The target was a peptidase S24/S26A/S26B/S26C domain-containing protein.

Target sequence: MKLDNFTFSELVAARVAELGGKVSVIEKQHGLKPDAIRNVIRSPEGAGPTLTRAKEICEALELDFYIGAKRPPEPSMPRSSHEKVQLLSDFAFVERFDVSLSAGPGANGDNARKLSPVSFRRDWLSEKGLLPDKCVVCSVGGNSMEPLLFEGDLVLLDRRQADLRDGQIYGVVDIEGDTRIKRIELIENGLLLRSENPDCPTELRQGEDANRVRIIGSLAWSGHSHDARKQKPRPAKHSRPMFKHNWI

Starting nanobody (VHH) binder: QVQLVESGGGLVQAGGSLRLSCAASGRISGNYEMGWFRQAQGKEREFVATILWGNGRKYYTNSVKGRFTISRDDATNTVYLQMNSLKPEDTAIYYCAATDIFSAGPPYGRFDGAYWGQGTQVTVSS

Folding the sequences together gives this model.
Amino acid sequence: MKLDNFTFSELVAARVAELGGKVSVIEKQHGLKPDAIRNVIRSPEGAGPTLTRAKEICEALELDFYIGAKRPPEPSMPRSSHEKVQLLSDFAFVERFDVSLSAGPGANGDNARKLSPVSFRRDWLSEKGLLPDKCVVCSVGGNSMEPLLFEGDLVLLDRRQADLRDGQIYGVVDIEGDTRIKRIELIENGLLLRSENPDCPTELRQGEDANRVRIIGSLAWSGHSHDARKQKPRPAKHSRPMFKHNWI
Amino acid sequence: QVQLVESGGGLVQAGGSLRLSCAASGRISGNYEMGWFRQAQGKEREFVATILWGNGRKYYTNSVKGRFTISRDDATNTVYLQMNSLKPEDTAIYYCAATDIFSAGPPYGRFDGAYWGQGTQVTVSS
């Protein structure tokens, strides 16, 4: 099916009919301008909405919005080269850094911590409202964010969070150059870097030290790898050692 | 490899203004921090103002807040430093710098893996 303004108008009208609600209610509930959806329905032969408005309309109507390599028609498609192109178009790559390595100046300006990128499905990123070129993947170091995040976890940071929001979790580059994941609280003359682990102290950055903390982005997703071959059997349900930690 | 070309320095009386510019060769990655450092005679190089390219966040040393404004033009990969209400204490060589934020060392004070411009003299007379 050729996608143009006429076919987009038809898809939107059909989707509104499926949902069964009033267009004005859908527009208000999703923060669209008045008549944003209605104008698409009424004007199939016009210039159409901007890409941004088309995306917003699709999100409000729970439609996929896809821009990428041509997808094969279901069974008549030659499989070898077209399937390969379609698979690549379904994924976006996000830069990744391994911040657990001892950092040093890279030769010729390259960063020795840079790793192969991590791929994410474009539809998943779009569902989360994330842009792949505005994100970065880092690893978690240490135990300060336990039990939310464990050492070696991957975190996806959204760099578009230009304004720092009190109480949210961010990736930062701290005053000694370490990349850290912390909950940030704003105070009058600085930042508090809070740990999720109660054994890890809150750290204060004031004055010029606050000017040295770089906010990379907000935590959008994390991934934890499990290796059953390294897991130890847990003790019996009512068996406790004489000494143990009651937290983690 | 990034090359940095600076312009805009000069001599100005106290209370005056100058605007520095620095153009980078090629596209700046979102992981880069780009901006301005300065070194007064007999002193260590110090952070002035930078932009973190990926999110546009601006950072200033406290002595210039309210007087200096950093800005950028993404299309030309250029940063600008508008310096108002200049004081004799602002006299220094001003360096444009760009570095990957994940590089080793502190973001300020040391930029061992950074790209640096040649520097431009700013002199503020009484």

All structures and binding outcomes were computational predictions, and none was measured.

## Trial 1

The starting binder, the first baseline, received A104→L and G105→S in CDR3. A104 had packed against target A103, and G105 had grazed target E176 and G177. The pair was predicted to weaken binding greatly. No reliable complex emerged, so contacts could not explain the result, although this loop may have had little room for larger side chains.

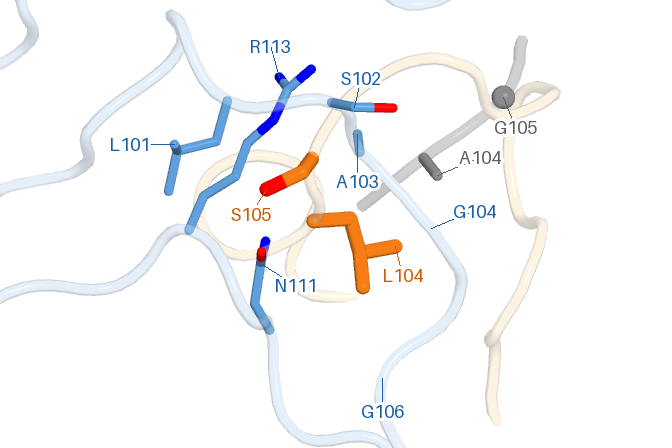
A104→L and G105→S overlaid on the baseline pose, with old side chains gray, new ones orange and target residues, including A103, N111 and R113, blue. In every panel, a dashed line is a polar contact in that particular model; the description keeps to bonds found in a majority of the models.

## Trial 2

E33→W, G54→H and Y108→F were combined. Binder E33 had formed a salt bridge with target R214, while G54 had brushed target K134 and R159. Y108 had rested against target R212 and R214, hydrogen-bonding to the latter. The calculation strongly disfavored the variant and could not place it with confidence. Removing two polar partners of R214 was a plausible cause, though no replacement was isolated.

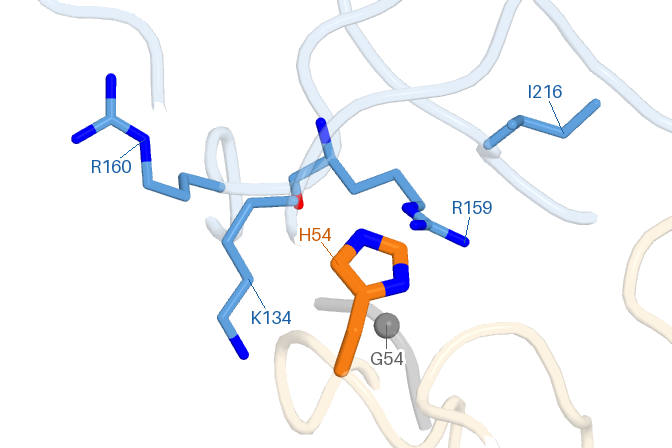
G54→H overlaid on the baseline pose near target K134, R159, R160 and I216.

## Trial 3

This trial made R57→F, A104→L and P106→G. Binder R57 had hydrogen-bonded to the backbone of target A162 and packed against target I215. A104 had contacted target A103, and P106 had skimmed target E176 and G177. The result was a far poorer predicted binder, with no dependable pose. Phenylalanine could not supply arginine's hydrogen bond, but the leucine shared with trial 1 may also have been responsible.

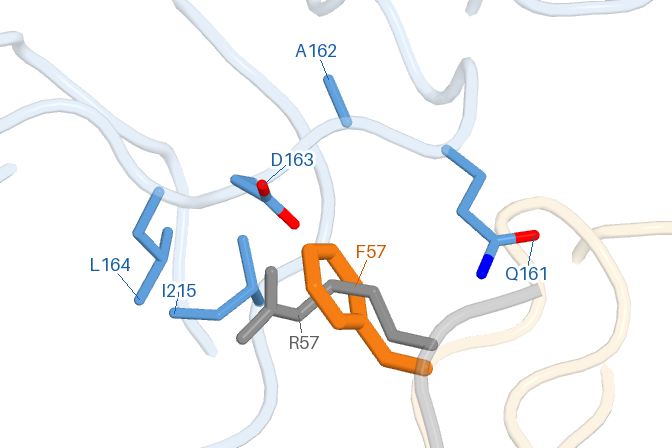
R57→F beside target A162, L164 and I215.

## Trial 4

P106→G was paired with G113→N. Both old residues had made only faint contact, P106 with target E176 and G177, and G113 with target P105. The pair was predicted to strengthen binding and entered the baseline.

Binder G106 had no persistent contact, and N113 only brushed target G106, A107 and N108. Elsewhere, framework F37 and F47 gained packing against target I175, and F47 also against target N211. Binder N62 stopped packing against target E208, as did I101 against target V173 and R214. The benefit was therefore probably indirect, perhaps through a change in CDR3 shape.

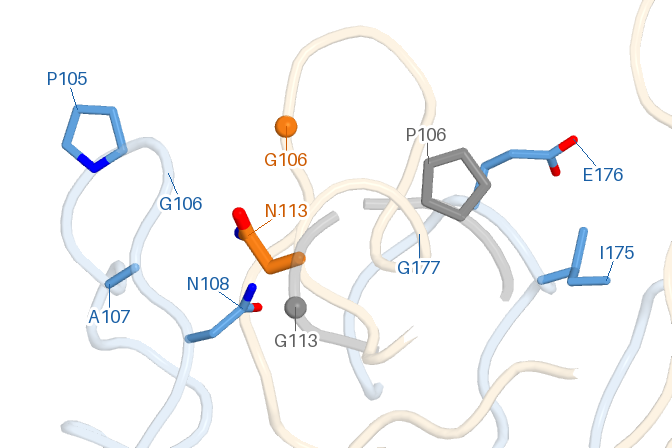
G113→N and P106→G with target P105 to N108 and I175 to G177.

## Trial 5

G30→R, N55→S and A104→V were introduced together. The backbone of binder G30 had hydrogen-bonded to target R159. N55 had packed against R159 and bonded to the target backbone at R159, I215 and I216, while A104 had touched target A103. By the model, the variant was much less likely to bind, and its placement was unresolved. Serine may have been too short to replace asparagine's bonds, or the new arginine may have been repelled by this basic patch.

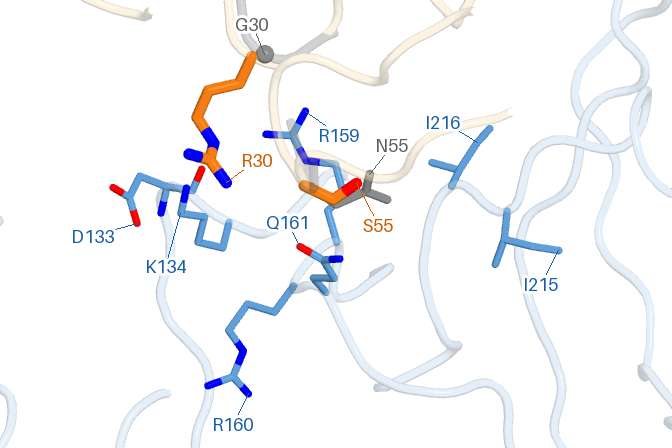
N55→S and G30→R overlaid on the baseline pose near target K134, R159, I215 and I216.

## Trial 6

The replacements were G30→I, L52→D and G109→E. Binder G30 had bonded through its backbone to target R159, L52 had packed against target R214, and G109 had grazed target E176. The calculation favored the combination, which became the baseline.

Binder I30 kept the backbone bond and packed against target K134, while D52 and E109 formed salt bridges with target R159 and R212, respectively. The pose shifted, bringing binder P107 against target I175, R212 and R214 and undoing the framework packing gained in trial 4. Matching carboxylates to the target's arginines probably helped, although the individual contributions were not separated.

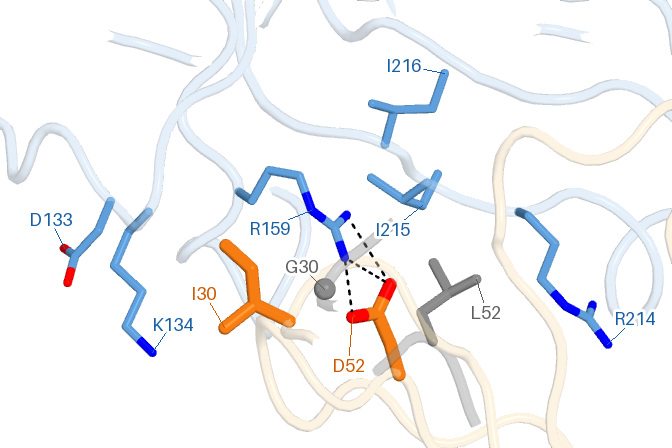
G30→I and L52→D with target K134, R159 and R214.

## Trial 7

N55→E was tested alone. Binder N55 had hydrogen-bonded to the backbone of target R159 and leaned on R160. Predicted binding weakened sharply.

In an altered pose, E55 only skimmed target R159, Q161 and I215. Binder D100 gained a salt bridge with target R113, but E33 and R57 lost packing, and binder R72 approached the like-charged target K134. The site probably needed asparagine's amide, which unlike glutamate could donate a hydrogen bond to a backbone carbonyl.

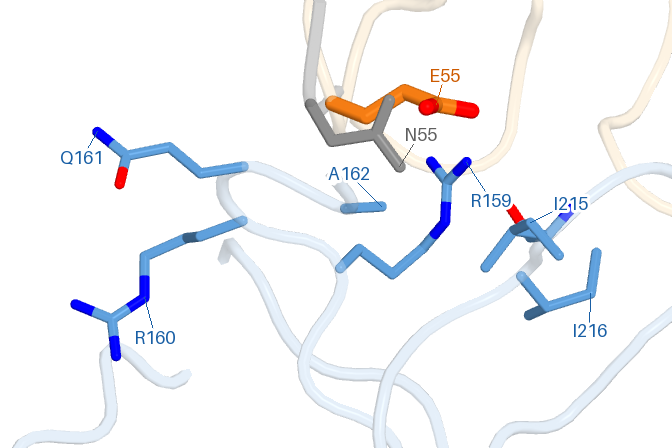
N55→E near target R159, R160, Q161 and I215.

## Trial 8

R110→V replaced a binder arginine that had lain close to the likewise positive target R214. The variant was a poorer predicted binder. V110 made no lasting contact, and binder P107 lost its packing against target I175, although T50 gained a bond to target R214 and F102 reached target T179. The arginine may have supported the CDR3 conformation enough to outweigh any repulsion.

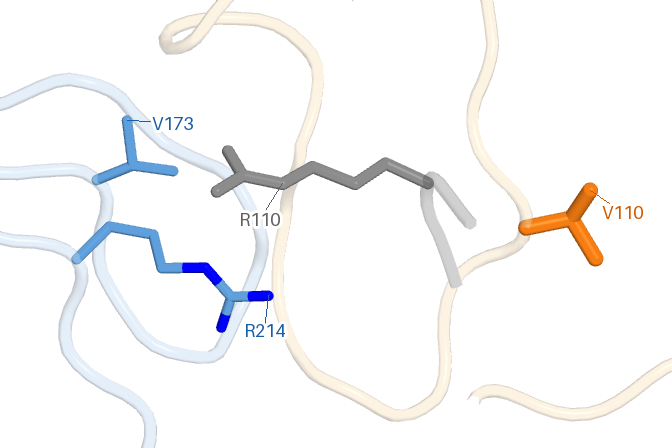
R110→V with target V173 and R214.

## Trial 9

I101→R changed a CDR3 residue that had only lightly touched target R159 and V173. The model rated binding far less likely and found no convincing complex. Such slight contacts did not account for the loss, but a long, positive side chain may have been poorly tolerated near target R159 and R214.

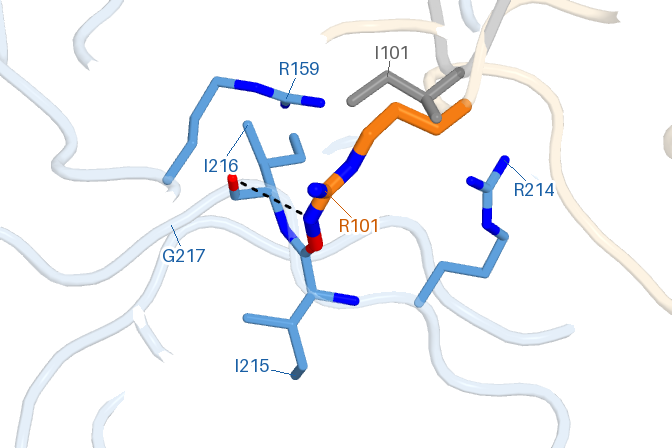
I101→R near target R159, R214 and I216.

## Trial 10

E33→Y, Y59→R and A104→Y were made together. Binder E33 and Y59 had both packed against target R214, with E33 forming a salt bridge to it and Y59 bonding to the backbone of target I215. A104 had no stable contact in this baseline. The set was disfavored by the calculation.

The binder moved, and its N55 and R57 lost packing. Y33 scarcely reached R214, whereas Y104 packed against it and hydrogen-bonded to it. R59 bonded to the backbone of target N211 but pressed a positive charge against R214. Exchanging an acidic neighbor of that arginine for a basic one probably outweighed the gains.

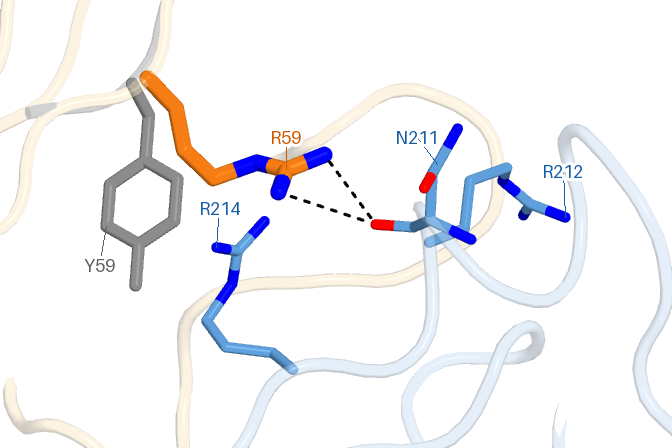
Y59→R with target N211, R212 and R214, the old binder overlaid on the new pose.

## Trial 11

I30→P altered the CDR1 residue that had packed against target K134 and bonded through its backbone to target R159. This gave a better predicted binder, which was adopted as the baseline. P30 retained the bond and gave up the packing, so contacts did not explain the gain. Proline may have held the loop in a suitable conformation.

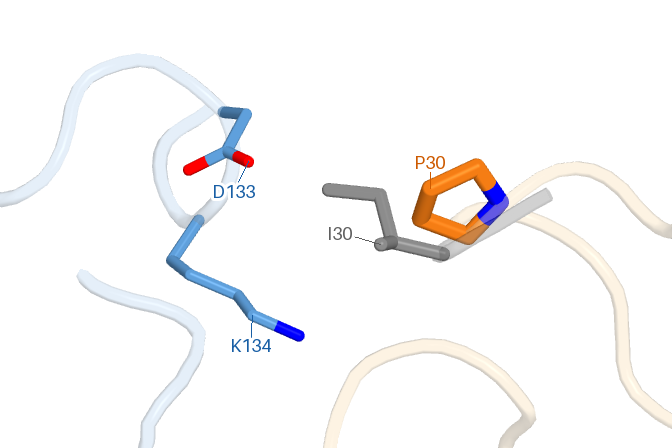
I30→P beside target D133 and K134.

## Trial 12

T50→W accompanied I101→Y. Binder T50 had hydrogen-bonded to target R214, and I101 had brushed target R159 and V173. Binding was predicted to be much weaker, and no trustworthy pose was obtained. The large rings may have crowded the region around R214, consistent with the earlier result for a larger residue at binder position 101.

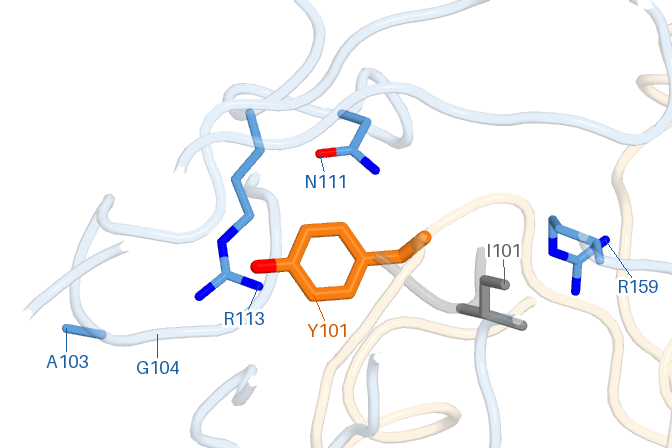
I101→Y overlaid on the baseline pose near target N111, R113 and R159.

## Trial 13

Y59→M was combined with A104→N. Binder Y59 had packed against target R214 and bonded to the I215 backbone, while A104 had grazed target A103 and R113. The calculation heavily disfavored the pair.

In a shifted pose, M59 only brushed target N211, and N104 bonded to the backbone of target A107 and packed against G177. Framework Y60 and T61 lost their bonds to target N211 and E208. Losing tyrosine's ring and hydroxyl may have loosened that side of the interface.

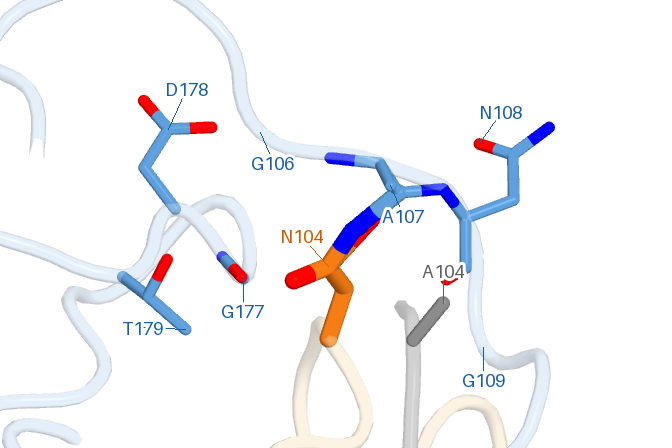
A104→N with target A107, G177 and neighboring residues.

## Trial 14

The binder received G54→Y, Y59→D and F102→W. The G54 backbone had bonded to target K134, and Y59 had engaged target R214 and I215. F102 had nestled among target F97, V99, V136 and I216, its backbone bonding to target R113. By the model, this variant was far less likely to bind.

Y54 packed against target R159 and R160, and W102 spread across the hydrophobic patch to target L101, A112, C138 and T179. However, the pose changed, D59 had no sustained contact, and binder N55 lost its hydrogen bond and R57 its packing. Disruption of CDR2 probably outweighed the new aromatic contacts.

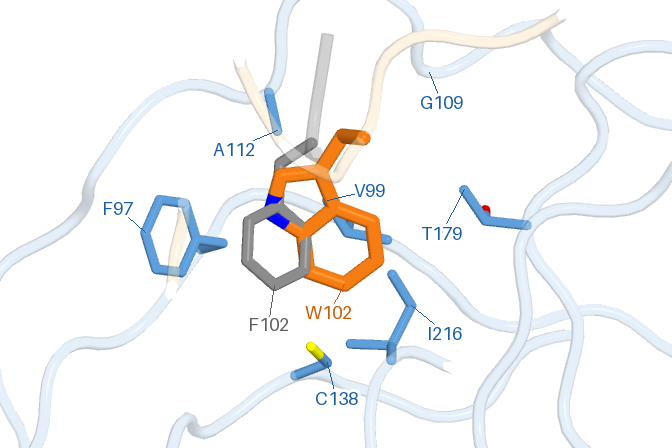
F102→W among target F97, V99, C138, T179 and I216.

## Final design and target preferences

The best design came from trial 11 and was a far better predicted binder than the start, with a confidently modelled interface. It carried G30→P, L52→D, P106→G, G109→E and G113→N.

Final sequence: QVQLVESGGGLVQAGGSLRLSCAASGRISPNYEMGWFRQAQGKEREFVATIDWGNGRKYYTNSVKGRFTISRDDATNTVYLQMNSLKPEDTAIYYCAATDIFSAGGPYERFDNAYWGQGTQVTVSS

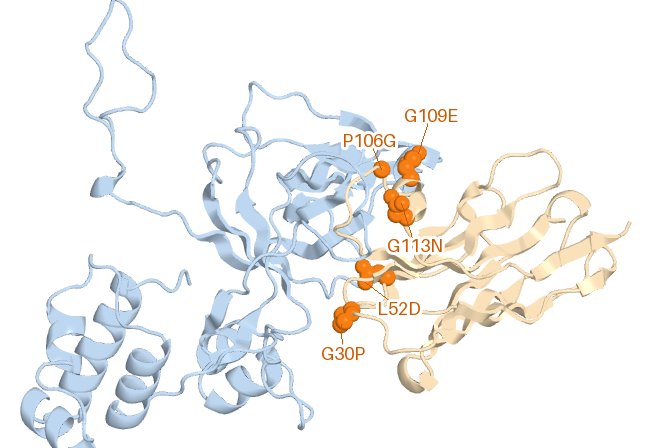
The final complex, with the target pale blue, the binder pale orange and side chains that differ from the start as orange spheres.

The predictions favored acidic binder residues at 33, 52 and 109, facing target R214, R159 and R212, respectively. The best design also kept aromatic F102 in the hydrophobic patch around target F97 and V99, the N55 amide and Y59 hydroxyl bonded to target backbone, and R57 against target L164 and I215. Polar framework residues 60 to 62 and 65 held target E208 and N211. Proline was preferred at binder position 30, and G106 with N113 was favored as a pair, probably for loop shape.

The calculations argued against binder E55, R101 and V110 individually. They also disfavored every combination that enlarged binder T50, G54 or A104 or replaced E33 or Y59, though none of those replacements was isolated. Overall, they favored complementing the target's arginines while preserving the CDR2 hydrogen bonds and avoiding extra bulk around them.